# Shaping a minibinder for a bacterial YchJ-like protein

The target is a bacterial YchJ-like middle NTF2-like domain-containing protein: MTDEKSCPCGSGRDLAECCGPIVSGEMAAPTAEALMRSRYTAYALGDLAHLKRSLDPKWHATFDEQGTREWSEKADWQGLTVLSTKGGQEGDEEGEVEFVARFLMDGEEQELRERARFRRREGRWGYVDGKVKSNREPVKAAGPKVGRNDPCPCGSGKKHKKCCG

The starting design is a 90-residue minibinder: QLSKKERFLEAVIEIIRLFGMKPLPPKEAIKKLEALADRLEKDEDKSEERLEEFADEIIEVVHEYFPSLDGFQLAAMRHFLLKEVRKFAQ

The site includes a hydrophobic pocket lined by target Y40, Y43, W77, F99, A101 and L112, with charged residues such as R39, D106 and E114 nearby. The binder meets it mainly through helix 4 and the preceding loop. All structures and outcomes here are computed predictions, and none comes from an experiment. Swaps always name binder residues.

## 1. L69→Y and G71→W

Is there any binding benefit from L69→Y with G71→W? None, the pair is a predicted liability. Binder Y69 gains a backbone hydrogen bond to target Y127. The new tryptophan on helix 4 reaches into the pocket, while binder F72 loses target F99 and A101, suggesting that the rings compete for room.

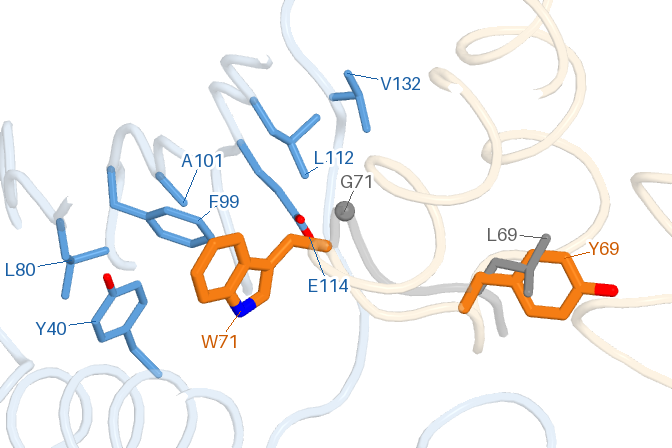
G71→W and L69→Y, with old side chains gray, new ones orange, and target residues including F99, A101 and E114 blue. These views use one predicted model apiece and draw its polar contacts as dashes; the text follows the consensus of the predictions, so the two can differ.

## 2. S68→E, A75→G and R86→N

Do S68→E, A75→G and R86→N leave affinity intact? No, predicted affinity drops. Binder loop position 68 still rests against target W59. On helix 4, however, glycine only grazes target F103, where alanine packed, and asparagine loses arginine's salt bridge to target E108. Either loss could contribute.

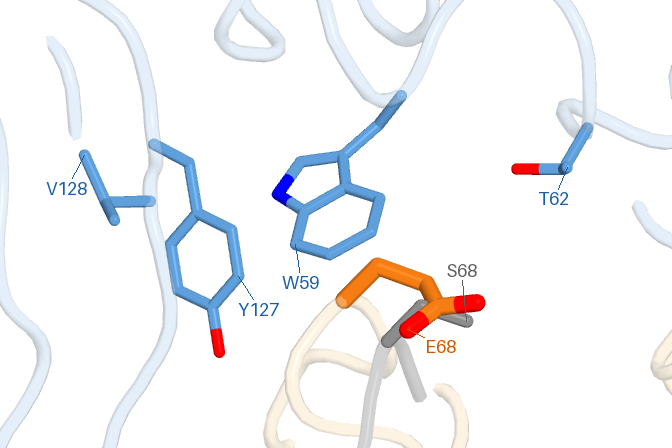
S68→E with target W59, T62, Y127 and V128.

## 3. P67→A and F72→R

Do P67→A and F72→R leave the target bound more firmly than the best design so far does? No, far less firmly, by prediction. The variant cannot be placed reliably, so its contacts are unknown. Binder F72 normally occupies the hydrophobic pocket, where burying a charge would probably be costly.

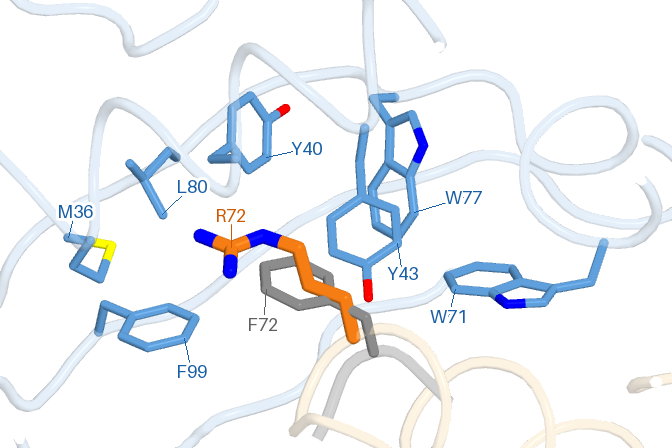
F72→R with target residues including Y40, Y43, W77 and F99.

## 4. E6→D and D56→E

Could E6→D and D56→E give the binder a tighter hold? Yes, the modelled hold is tighter, and both swaps carry forward. Each keeps its negative charge, and neither new residue, on helices 1 and 3, steadily touches the target. The binder shifts and its E53 leaves target R136, but the contacts do not explain the gain.

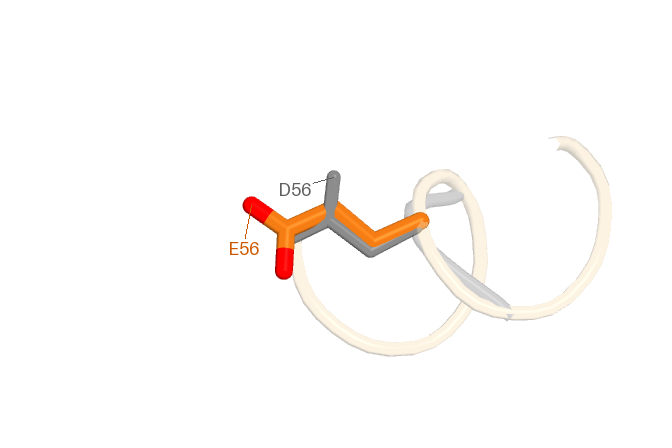
D56→E, with the old binder laid onto the new pose and no target residue near enough to draw.

## 5. L18→Q, F72→H and H79→N

Does binding benefit from L18→Q, F72→H and H79→N? No, they are a large predicted liability, and no dependable pose emerges. Histidine is smaller and more polar than the pocket's phenylalanine, while asparagine may miss binder H79's hydrogen bonds to target D106 and Q110. Binder L18 had only brushed the target.

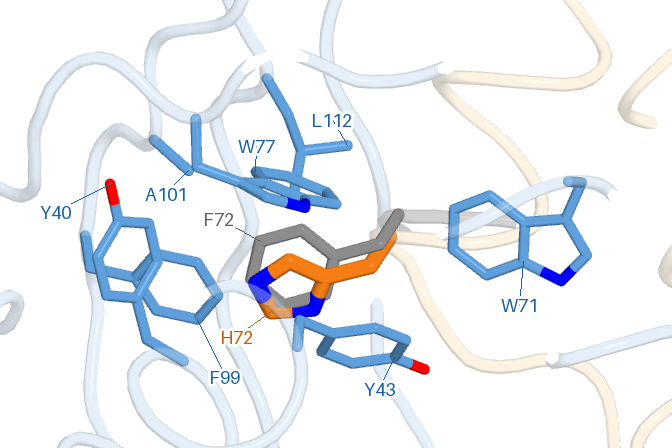
F72→H with target residues including Y40, Y43, W77 and L112.

## 6. G71→K and F80→I

Does affinity survive G71→K and F80→I? No, computed affinity falls sharply, and the binder's placement becomes uncertain. Previously, binder G71 made a backbone hydrogen bond to target E114, and binder F80 lay against target M105. Lysine may crowd that close backbone approach, though the isoleucine could also be responsible.

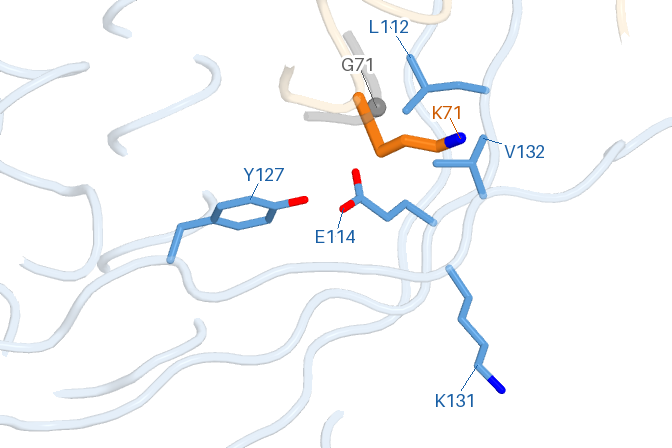
G71→K laid onto the earlier design's pose, with target residues including L112, E114 and Y127.

## 7. D45→E, F72→Y and F80→W

Is the target held more firmly with D45→E, F72→Y and F80→W? No, about as firmly, in the prediction. Tyrosine keeps most pocket contacts, tryptophan still meets target M105, and binder E45 has no steady partner. The pose shifts and binder G71 loses its bond to target E114, yet the larger rings appear tolerable.

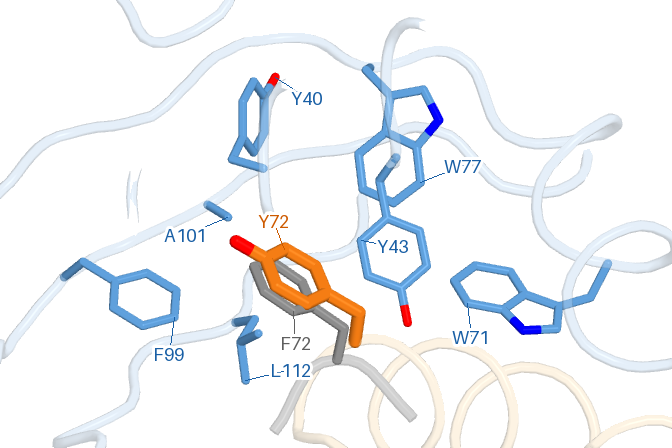
F72→Y with target residues including Y40, Y43, W71 and W77.

## 8. F19→R and E52→Q

Could F19→R and E52→Q tighten the hold? No, the expected hold stays similar. On helix 1, arginine lies against target W71 as phenylalanine did, plausibly because its flat, charged end also suits an aromatic face. Binder position 52 makes no lasting contact either way.

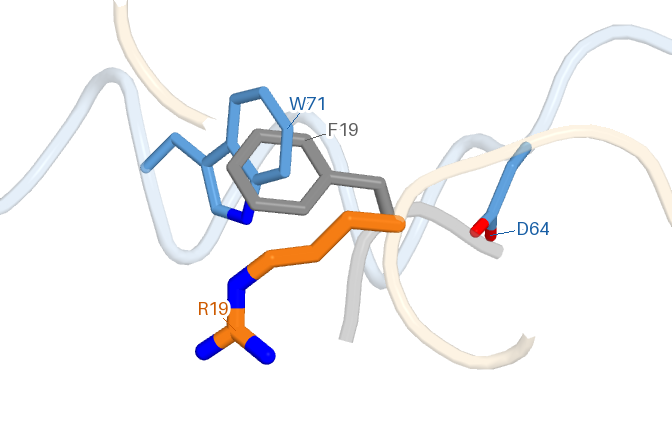
F19→R with target D64 and W71.

## 9. K46→Q and F80→Y

Is anything gained from K46→Q and F80→Y? Neither benefit nor harm is predicted. Binder loop position 46 stays out of steady contact, and tyrosine preserves the packing against target M105 as the pose shifts. Methionine commonly pairs with aromatic rings, which may explain the tolerance.

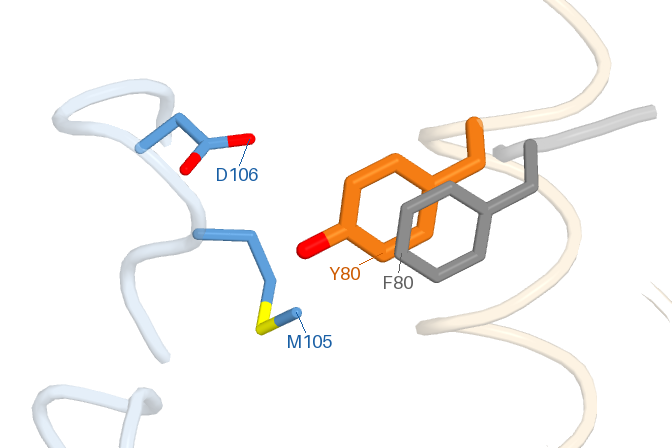
F80→Y with target M105 and D106.

## 10. G20→I, E53→N and S68→G

Do G20→I, E53→N and S68→G leave affinity unchanged? No, predicted affinity actually increases, and this variant becomes the best design so far. The new residues touch the target only lightly, with glycine giving up serine's packing against target W59. Elsewhere, binder M21 gains a backbone-to-backbone hydrogen bond with target T62, and binder F80 reaches target W71. The altered loops may settle better, but no single swap can take the credit.

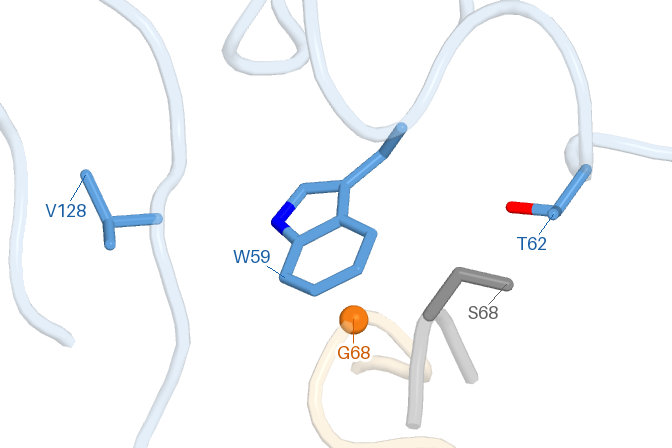
S68→G with target W59, T62 and V128.

## 11. E48→D, E52→K and A75→V

Would E48→D, E52→K and A75→V secure the target more firmly? No, it is modelled as bound about as firmly. The helix 3 swaps make no steady contact. Valine keeps target F103 and L112 and adds Q110, but binder H79 stops packing against that glutamine, so the changes may cancel.

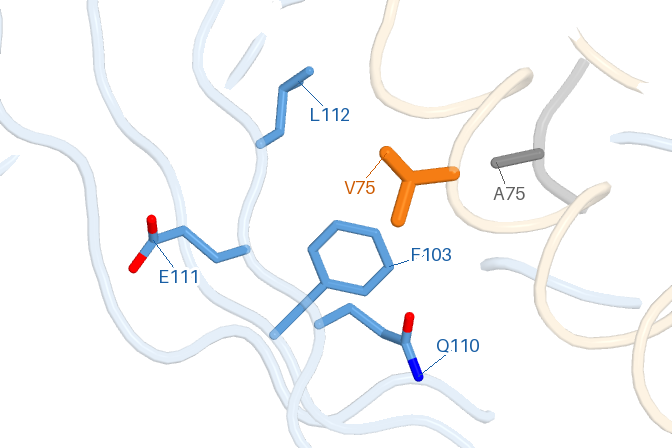
A75→V with target F103, Q110, E111 and L112.

## 12. G71→P, F72→L and K83→R

Could G71→P, F72→L and K83→R give a tighter grip? No, the predicted grip is far looser. Proline, which has no backbone NH, loses the hydrogen bond to target E114. Leucine retains only target Y43 and W77 in the pocket, and arginine drops lysine's salt bridge to target D106. The binder also shifts, parting its M21 from target T62, so several causes are plausible.

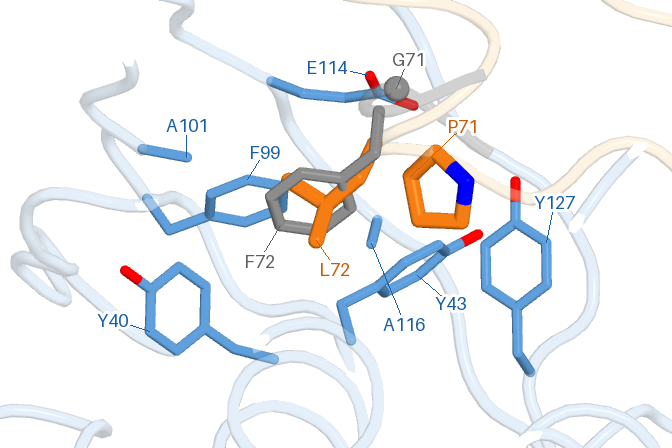
F72→L and G71→P with target residues including Y43, F99, E114 and Y127.

## 13. L18→Q and N53→L

Do L18→Q and N53→L bring any binding benefit? No benefit and no harm, as computed. Binder position 18 still skims target D64 and G67, and position 53 still skims target R136. Binder M21 loses its hydrogen bond to target T62, which suggests that this bond is dispensable.

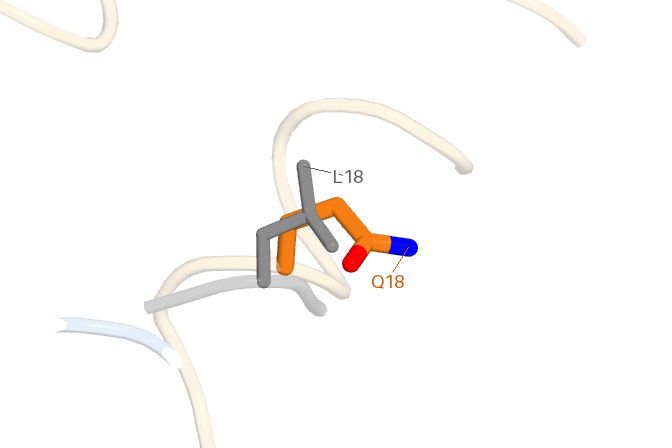
L18→Q, with no target residue near enough to draw.

## 14. M21→N, F54→Y and F80→M

Is affinity preserved with M21→N, F54→Y and F80→M? Yes, predicted affinity is essentially intact. Asparagine keeps the loop's contacts with target T62 and D64, including a backbone bond that needs no particular side chain. Binder M80 keeps target W71 but loses M105, and binder Y54 has no steady target partner.

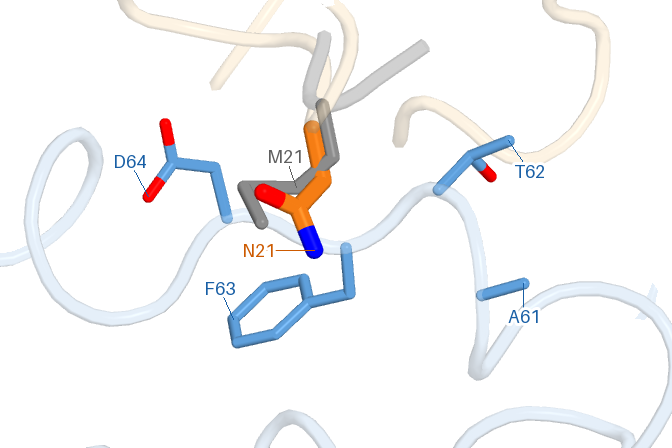
M21→N with target A61, T62, F63 and D64.

## 15. L74→A and R86→K

Do L74→A and R86→K leave the target more firmly bound? No, less firmly, according to the prediction. Both sit on helix 4. Alanine loses leucine's packing against target V132, lysine loses a light touch on target E108, and binder A75 no longer packs against target L112. Reduced hydrophobic contact is a likely cause, though neither swap is tested alone.

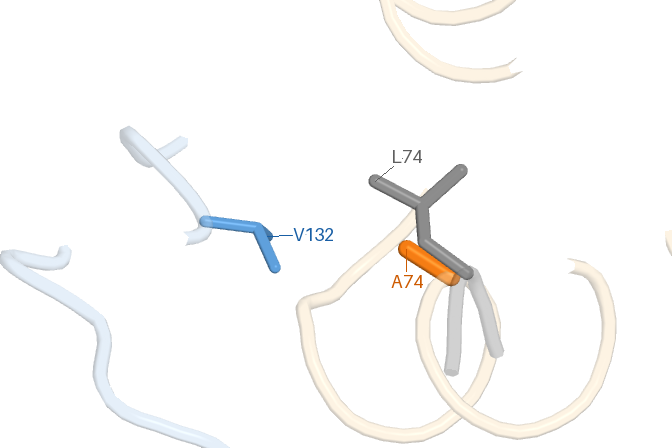
L74→A with target V132.

## 16. I20→V, K22→N and E52→K

Might I20→V, K22→N and E52→K strengthen the hold? No, the computed hold stays similar. Binder V20 still grazes target T62, binder N22 loses that partner, and binder K52 has none. Helix 3 gains contacts with target R136 and E137, but binder E49 nears the like-charged E137, perhaps offsetting them.

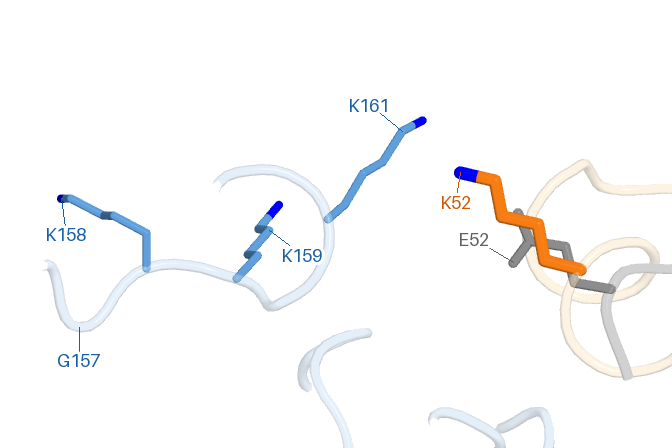
E52→K with target G157, K158, K159 and K161.

## 17. P67→R, G71→H and Q73→Y

Is there a binding benefit from P67→R, G71→H and Q73→Y? None, they are a large predicted liability, with no trustworthy pose to inspect. Binder P67 had rested against target W59, while binder G71 and Q73 sat beside the pocket. Added bulk there may keep helix 4 from seating.

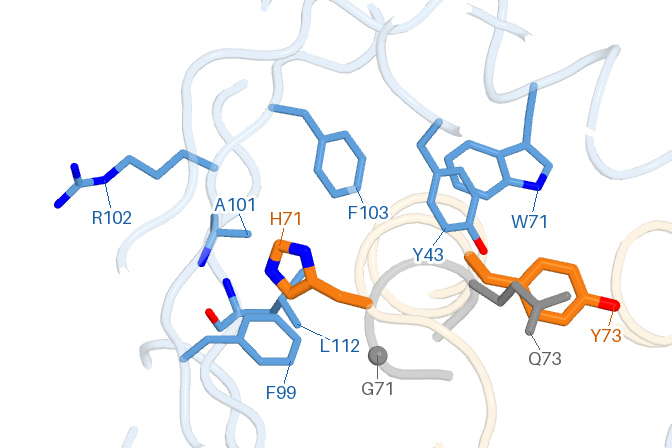
G71→H and Q73→Y laid onto the earlier design's pose, with target residues including Y43, W71, F103 and L112.

## What the predictions favor

The best design overall carries E6→D and D56→E from variant 4, plus G20→I, E53→N and S68→G from variant 10, and is predicted to bind far better than the start: QLSKKDRFLEAVIEIIRLFIMKPLPPKEAIKKLEALADRLEKDEDKSEERLENFAEEIIEVVHEYFPGLDGFQLAAMRHFLLKEVRKFAQ

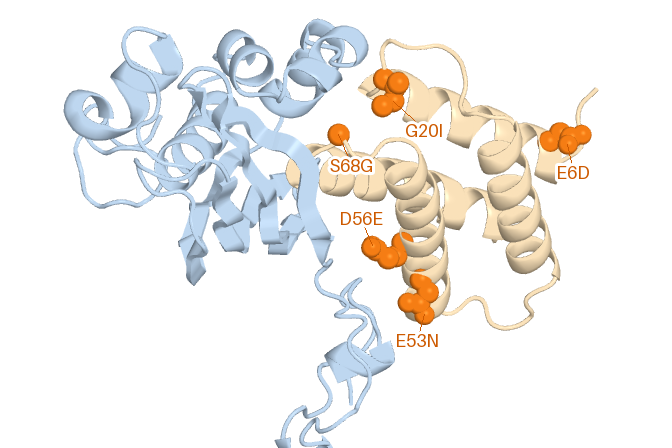
The final complex, with the target pale blue, the binder pale orange, and side chains that differ from the start as orange spheres.

The predictions favor keeping the binder's helix 4 intact and refining its surroundings. Binder position 72 suits a large, mostly hydrophobic ring, phenylalanine or tyrosine, beside a glycine at 71 whose backbone can approach target E114. Binder L74 covers target V132, and alanine or valine at binder position 75 meets target F103.

Around this core, the best design keeps polar pairings: binder D70 with target R39 and Y43, binder H79 with target D106 and Q110, and binder K83 with target D106. The binder's edges appear more forgiving, accepting tryptophan, tyrosine or methionine at 80, arginine at 19 and asparagine at 21.

Since every variant combines swaps, the cautions are inferences. The predictions favor binders that avoid replacing G71, putting arginine, histidine or leucine at 72, trimming the side chains at 74 or 75, or giving up R86.